# Redesigning a minibinder against an HNH domain-containing protein

Our target is an HNH domain-containing protein known from metagenomes, and the binder is a minibinder of 66 residues.

Target sequence: MKQSELKRRAPLKAKPQKRKSPKRDPLDDLFSEYVRRRALARVGGCERCLTKKYDTTREDGTTRPAYMQLQCSHFIGRNAHVVRWDEDNAAGLCGGCHQYLEHNPDEHQAWFLGHLGQATYDMLQARRRLGVKPDRNALGIYYKVQIALLKEGN

Starting binder sequence: MTLQEKVDRASSVEEAVRIFERAIERASPADRPGIGKEAARYLVSKKGIDDPTLPERLVRVARKAQ

Here is the predicted structure of the unmutated complex.
């Protein structure tokens, strides 16, 4: 009558559900789609290197939209929730530019300052410092509207 | 009076939206997107807006700013 299966309690290595990422936040998905679609509308591709991105066709004949080749790259890290979904705090970048800026902090700051311009950069930093809690419901509505408008224009 | 001061004095969300729309109309084309962004930020940050017209107001200001 011993319960000697403590070692077995560890989910078998067969338990592949080690979710290390936080729960999916639908607002993150909307924000990322907006930022990447916005990059296409602005410059047709990566906002840093200007490499163009185009729709592609999958083997089953369906379209893979061009924005899927871009990544949503934050300037102020995602842990700063006040500005996590702030449209001035991110750019649509290819994977190479996204990774490069993350490994080069001085260039990351300089690029975003040049990209935003001094006034917009200063206002973003002011909003971070002010600390007003984001209204997640209103932001969800906002990014749904913005995505719809971007799709209209394309 | 600055645009922000006029908006701060607005007695309703609709009045604030009209203040933004007039500012967009008077702005150069280059300045319109920035004002449109500020109008959207106002609408998103206004606490207590449980307003079913929020999507329509966002579309109004975005199209005006185009």
């Amino acid at each position: 009558m011993k319960q000697s299966e403590l070692k077995r309690r560890a989910p078998l290595k067969a338990k592949p559900q080690k979710r290390k990422s936080p729960k999916r936040d639908p607002l993150d998905d909307l924000f990322s789609e907006y930022v990447r679609r916005r990059a296409l509308a602005r410059v047709g591709g990566c906002e840093r290197c200007l490499t163009k991105k185009y729709d592609t066709t999958r083997e089953d004949g369906t379209t893979r939209p061009a924005y899927m080749q871009l990544q949503c790259s934050h300037f102020i890290g995602r842990n700063a929730h006040v500005v996590r979904w702030d449209e001035d705090n991110a750019a649509g970048l290819c994977g190479g530019c996204h990774q490069y800026l993350e490994h080069n902090p001085d260039e990351h700051q300089a690029w975003f300052l040049g990209h935003l311009g001094q006034a917009t950069y200063d206002m973003l930093q002011a909003r971070r410092r002010l600390g007003v809690k984001p209204d997640r419901n209103a932001l969800g509505i906002y990014y749904k509207v913005q995505i719809a408008l971007l799709k209209e224009g394309n | 009076m600055t645009l922000q001061e006029k908006v701060d004095r607005a007695s309703s969300v609709e009045e604030a939206v009209r203040i933004f729309e007039r500012a967009i109309e008077r702005a150069s084309p280059a300045d319109r997107p920035g004002i449109g962004k500020e109008a959207a930020r106002y609408l998103v940050s206004k606490k207590g807006i449980d307003d079913p017209t929020l999507p329509e107001r966002l579309v109004r200001v975005a199209r005006k700013a185009q």

Every effect described here was inferred from how a structure prediction model judged the interface; the structures and the outcomes were computed, not measured.

## 1. Lys37→Gly + Leu54→Val + Ala62→Leu

The first mutant changed three binder residues. Lys37, on helix 3, lay against the target's Glu87 and formed a salt bridge with its Asp88. Leu54, on helix 4, sat against target Ala138 and Ile141. Ala62, further along helix 4, only grazed target Gln146 and Leu149. Take a moment to guess before each verdict.

This mutant was much less likely to bind, by the model, so the starting design stood. The model could no longer place the binder with confidence, leaving no new contacts to read. Glycine has no charge to offer Asp88, which may have contributed, but three mutations arrived together and none can be singled out.

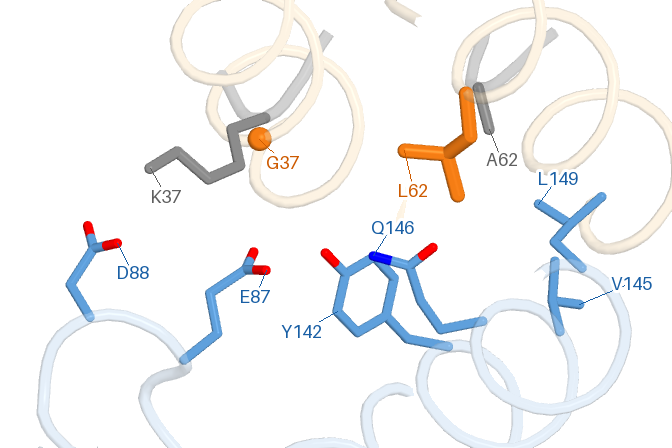
Close-up of Lys37→Gly and Ala62→Leu, with the old side chains in gray, the new ones in orange, and target residues Glu87, Asp88, Tyr142, Val145, Gln146 and Leu149 in blue. Dashes in these pictures mark polar contacts in a single prediction; the description keeps to bonds found in a majority of the models.

## 2. Lys37→Arg + Ala40→Gly + Val44→Glu

The second mutant stayed on helix 3 of the binder. Lys37 had the acidic contacts just described, Ala40 rested on the target's Tyr142, and Val44 nestled among target Ala138, Leu139 and Tyr142.

The combination was predicted to be strongly damaging, and again the binder had no reliable placement. The starting design was kept. A likely contributor is Val44→Glu, which puts a negative charge where valine had met largely nonpolar side chains. The grouping leaves that unproven.

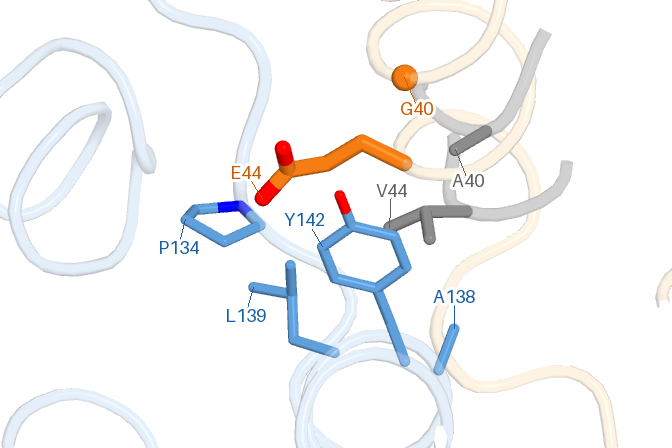
Close-up of Ala40→Gly and Val44→Glu, laid onto the earlier design's pose, with target residues Pro134, Ala138, Leu139 and Tyr142.

## 3. Ser11→Arg + Phe20→Tyr + Ala40→Gly

Here Ala40→Gly returned in different company. Ser11, in a loop, and Phe20, on helix 2, had no lasting contact with the target, while Ala40 still rested on target Tyr142.

By the model, this mutant was more likely to bind, and all three mutations were carried forward. Arg11 and Tyr20 still made no lasting target contact, and Gly40 touched Tyr142 only lightly. Elsewhere, the binder's Lys37 now lay against target Asp88 as well as Glu87. That small gain hardly explains the result, and the credit cannot be divided.

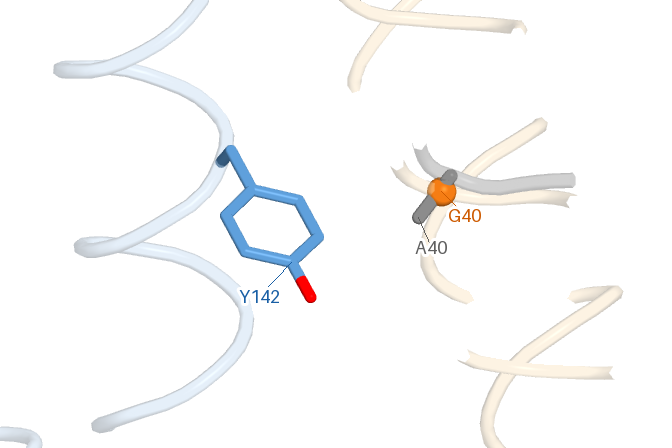
Close-up of Ala40→Gly, with target residue Tyr142.

## 4. Lys46→Gln + Leu54→Val + Ala62→Gly

In the best design so far, the binder's loop residue Lys46 had no lasting target contact. Leu54 sat against target Ala138 and Ile141, and Ala62 brushed Gln146 and Leu149.

The mutant was predicted to be far worse, and none of it was kept. This time the pose could be read. Val54 had lost both of its target neighbors, and Gly62 kept only a faint touch on Leu149. The binder's Lys37 no longer lay along Asp88, nor Arg63 against Leu149. Valine is shorter than leucine and may not have reached the target, though the other mutations could share the blame.

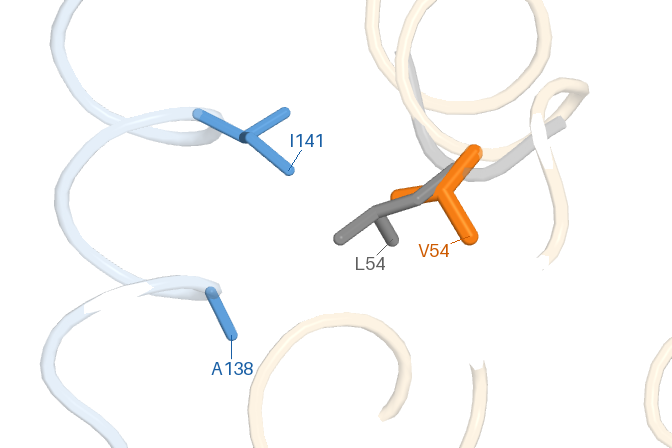
Close-up of Leu54→Val, with target residues Ala138 and Ile141.

## 5. Arg32→Lys + Glu38→Ala + Lys46→Tyr

None of these three binder residues had a lasting contact with the target. Arg32 and Glu38 sat on helix 3, and Lys46 in the loop after it.

Even so, the set was predicted to be highly deleterious, and the best design so far was unchanged. The model gave no dependable placement for the binder. Target contacts cannot explain this result, since none of the original residues made any.

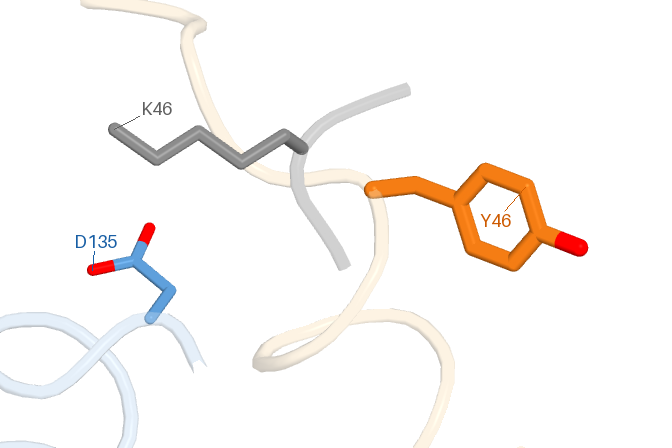
Close-up of Lys46→Tyr, laid onto the earlier design's pose, with target residue Asp135.

## 6. Lys37→His + Arg41→Asp + Val44→Tyr

All three mutations fell on the binder's helix 3. Lys37 lay against target Glu87 and Asp88, with a salt bridge to the latter. Arg41 formed salt bridges with target Asp86 and Asp88, although it also lay against Arg127, a like charge. Val44 met Ala138, Leu139 and Tyr142.

The model rated this mutant much less likely to bind, without a trustworthy pose, and it was dropped. Arg41→Asp reverses the charge facing two target aspartates, so repulsion is a plausible part of the cause. The other two mutations prevent a firmer statement.

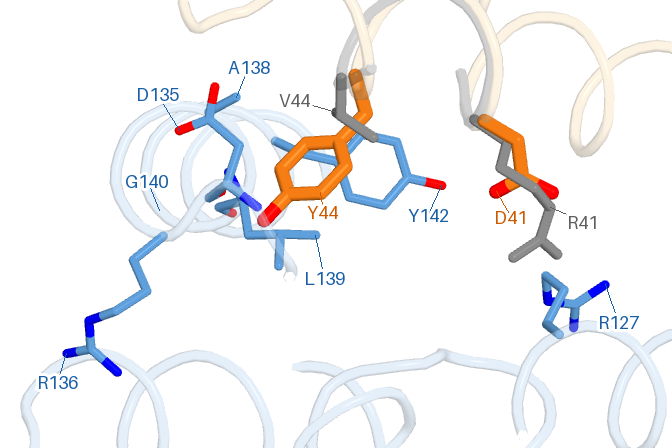
Close-up of Arg41→Asp and Val44→Tyr, laid onto the earlier design's pose, with target residues Arg127, Asp135, Arg136, Ala138, Leu139, Gly140 and Tyr142.

## 7. Ser28→Pro + Lys46→Tyr + Arg57→Leu

Lys46→Tyr came back with new partners. Ser28 and Lys46 were loop residues of the binder and Arg57 was on helix 4; none had a lasting target contact.

This trio was predicted to be advantageous, and all three mutations joined the best design so far. The new residues still made no lasting contact with the target, and Lys37 even lost its packing against Asp88. The contacts therefore do not explain the gain. Lys46→Tyr had also been part of the failed fifth mutant, so its effect cannot be judged apart from its company.

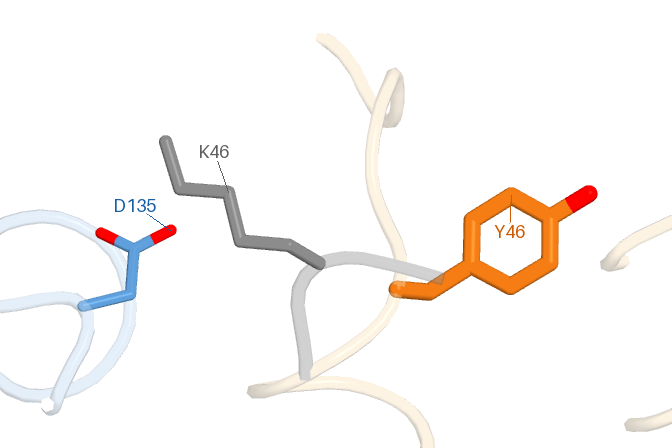
Close-up of Lys46→Tyr, with target residue Asp135.

## 8. Lys37→Gln + Leu58→Tyr + Ala62→Met

Lys37 of the binder now touched target Glu87 and kept its salt bridge with Asp88. Leu58, on helix 4, was surrounded by target Ile141, Tyr142 and Val145, and Ala62 skimmed Gln146 and Leu149.

The mutant was predicted to be severely damaging; confidence in the pose disappeared, and the previous design held its place. Glutamine is polar but neutral, so it could not replace the lysine's salt bridge. Whether that, the bulkier Tyr58 or Met62 did the harm remains open.

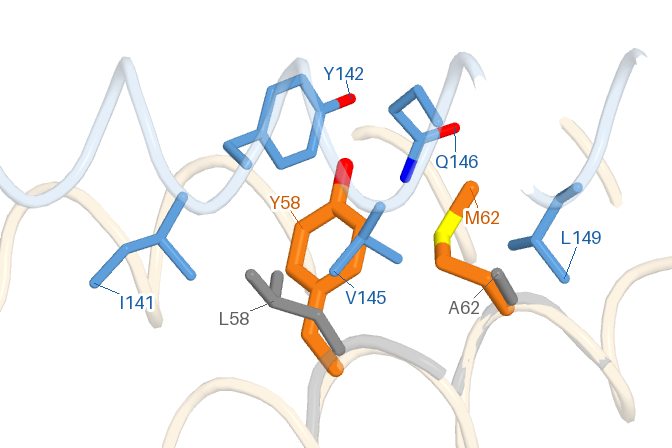
Close-up of Leu58→Tyr and Ala62→Met, laid onto the earlier design's pose, with target residues Ile141, Tyr142, Val145, Gln146 and Leu149.

## 9. Val44→Ile

This was a single mutation, so its effect can be read directly. The binder's Val44 sat against target Ala138, Leu139 and Tyr142.

Val44→Ile was predicted to be neutral, and valine was retained. Ile44 still met Ala138 and Tyr142 but no longer Leu139. Both side chains are nonpolar and similar in size, which probably explains why the exchange mattered so little.

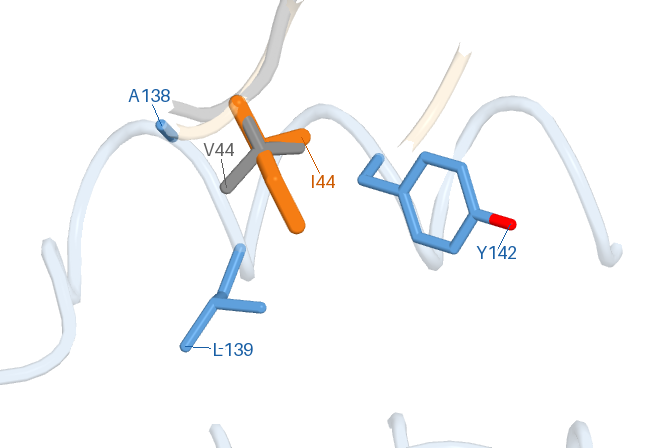
Close-up of Val44→Ile, with target residues Ala138, Leu139 and Tyr142.

## 10. Lys37→Leu

Position 37 was tested alone here. The binder's Lys37 touched target Glu87 and formed a salt bridge with Asp88.

Leucine made the design much less likely to bind, by the model, and the binder's placement became unreliable. Lysine stayed. With no other mutation to blame, the likely reason is the lost positive charge: leucine cannot pair with an acidic target residue.

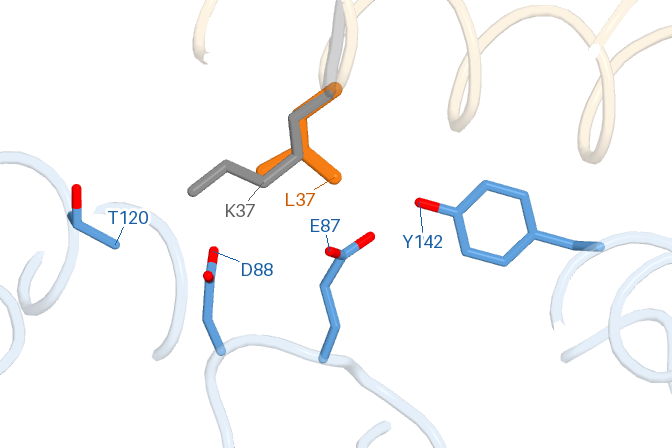
Close-up of Lys37→Leu, laid onto the earlier design's pose, with target residues Glu87, Asp88, Thr120 and Tyr142.

## 11. Pro55→Glu

Another single mutation, this time on the binder's helix 4, where Pro55 rested against target Ile141.

Pro55→Glu was predicted to be beneficial and became part of the best design so far. Glu55 kept the contact with Ile141. Meanwhile, the binder's Lys37 again lay against target Asp88, and its Asp51 now met Ile141. Those added contacts may help account for the gain, but they do not show why glutamate itself was favored.

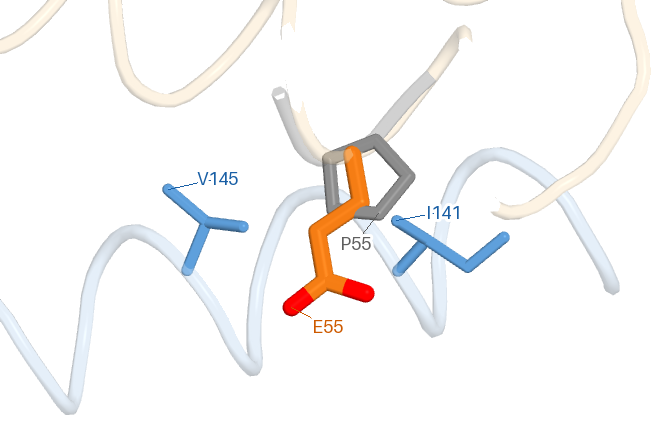
Close-up of Pro55→Glu, with target residues Ile141 and Val145.

## 12. Arg41→His + Asp51→Val + Leu58→Ile

The binder's Arg41 had its salt bridges with target Asp86 and Asp88 and lay against Arg127. Asp51, on helix 4, hydrogen-bonded to target Asn137 and touched Ile141. Leu58 met Ile141, Tyr142 and Val145.

The mutant was less likely to bind, by the model, and was not adopted. His41 only skimmed Glu87, Asp88 and Arg127. Val51 kept Ile141 but not the hydrogen bond, Ile58 lost Ile141, and so did the unchanged Leu54. Losing arginine's salt bridges is a reasonable suspect, though not an isolated one.

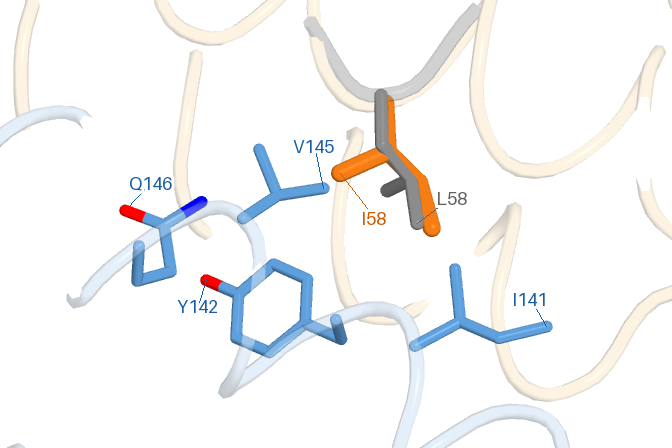
Close-up of Leu58→Ile, with target residues Ile141, Tyr142, Val145 and Gln146.

## 13. Asp51→Ile + Val59→Ile + Ala62→Thr

All three mutations lay on the binder's helix 4. Asp51 had its hydrogen bond to target Asn137 and its contact with Ile141, Val59 sat against Val145, and Ala62 grazed Gln146 and Leu149.

The set was predicted to be tolerated, with no real change, and the earlier residues remained. Ile51 kept Ile141 without the hydrogen bond, and Ile59 kept Val145. Thr62 gained a hydrogen bond to Gln146 and settled against Leu149. That new bond may have offset the lost one.

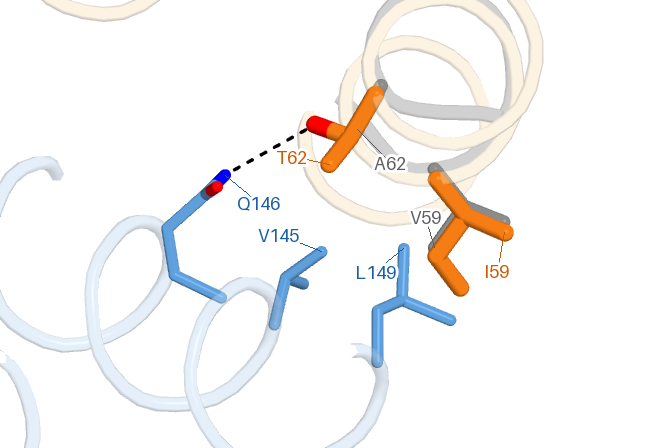
Close-up of Val59→Ile and Ala62→Thr, with target residues Val145, Gln146 and Leu149.

## 14. Arg18→Glu + Val59→Lys + Arg63→Lys

Arg18, on helix 2 of the binder, had no lasting target contact. Val59 sat against target Val145, while Arg63 lay against Leu149 and formed a salt bridge with Glu152.

The model saw little difference, and the mutations were not carried forward. Lys59 still met Val145 and Lys63 still met Leu149, although the salt bridge with Glu152 was gone. Lysine's long, partly nonpolar chain plausibly preserved the packing.

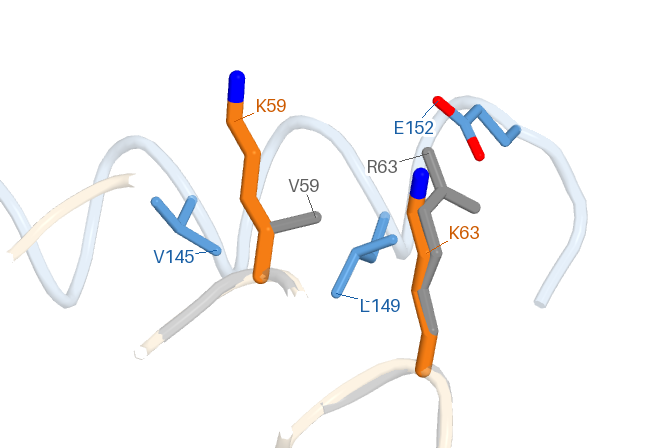
Close-up of Val59→Lys and Arg63→Lys, with target residues Val145, Leu149 and Glu152.

## 15. Tyr42→Phe + Val59→Lys + Arg63→Lys

The same two lysines were paired with a different partner: Tyr42, on the binder's helix 3, which had no lasting target contact. Val59 and Arg63 began with the contacts just described.

Once more the change was predicted to be neutral, and the best design so far was left alone. Phe42 stayed out of contact, and the lysines again held Val145 and Leu149 without the Glu152 salt bridge. The repeat suggests that this salt bridge adds little to the prediction.

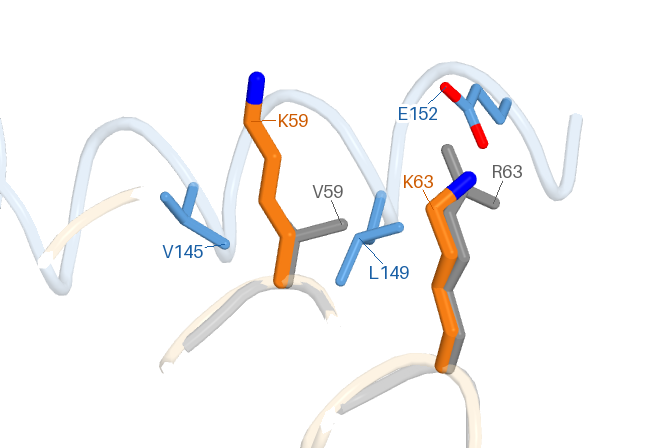
Close-up of Val59→Lys and Arg63→Lys, with target residues Val145, Leu149 and Glu152.

## 16. Lys37→Asp + Gly40→Trp + Arg63→Ile

The binder's Lys37 lay against target Glu87 and Asp88, with its salt bridge to Asp88. Gly40 lightly touched Tyr142, and Arg63 had its Leu149 contact and Glu152 salt bridge.

This mutant was predicted to be profoundly deleterious, with no pose worth trusting, and it was rejected. Lys37→Asp sets a negative charge facing two acidic target residues, a probable source of trouble. The large Trp40 and uncharged Ile63 may also have mattered.

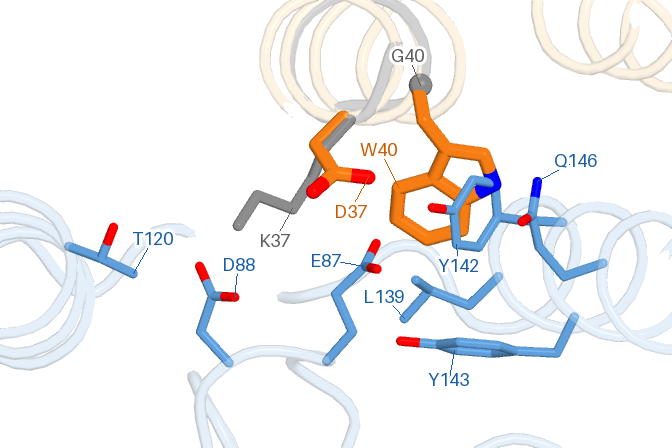
Close-up of Lys37→Asp and Gly40→Trp, laid onto the earlier design's pose, with target residues Glu87, Asp88, Thr120, Leu139, Tyr142, Tyr143 and Gln146.

## The final design

The overall best was the design completed by Pro55→Glu. It also carried Ser11→Arg, Phe20→Tyr, Ser28→Pro, Ala40→Gly, Lys46→Tyr and Arg57→Leu, and was predicted to be far more likely to bind than the starting design.

Final binder sequence: MTLQEKVDRARSVEEAVRIYERAIERAPPADRPGIGKEAGRYLVSYKGIDDPTLEELLVRVARKAQ

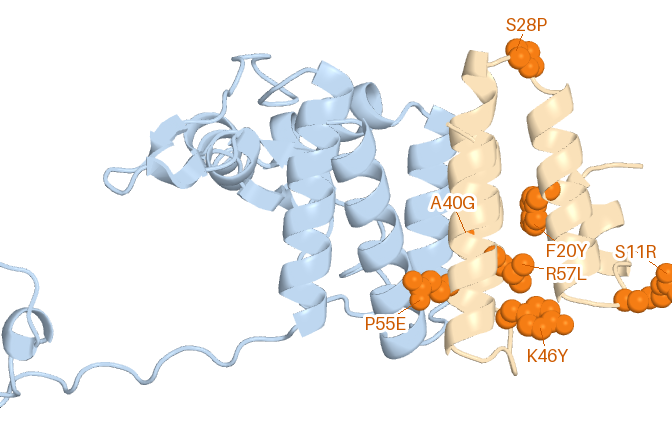
The whole final complex, with the target in pale blue, the binder in pale orange, and the side chains that differ from the start shown as orange spheres.

## What this target wants from a binder

The predictions favor a positive charge facing the target's acidic stretch, Asp86 to Asp88. Binder position 37 is the clearest case: lysine worked, leucine alone failed, and every other replacement sat in a failed group. Even arginine did, though beside Val44→Glu, so it has had no fair test. Arginine is favored at 41, where aspartate and histidine both appeared in losing groups.

Against target Ala138, Ile141, Tyr142 and Val145, the predictions favor nonpolar side chains. Position 44 accepts valine or isoleucine; glutamate and tyrosine there came only in failed groups. Leucine is the safer choice at 54 and 58, though its replacements were never tested alone. At 40, glycine fits the best design, while tryptophan is a risk. At 55, glutamate is favored over proline, even beside Ile141.

The far end of helix 4 looks more forgiving. Position 59 tolerated isoleucine and lysine, and 63 tolerated lysine. At 51, the hydrogen bond to Asn137 seems dispensable, at least when threonine is at 62.

Finally, avoid treating residues without target contacts as free to change: some such groups helped and another did serious harm, for reasons the contacts do not reveal.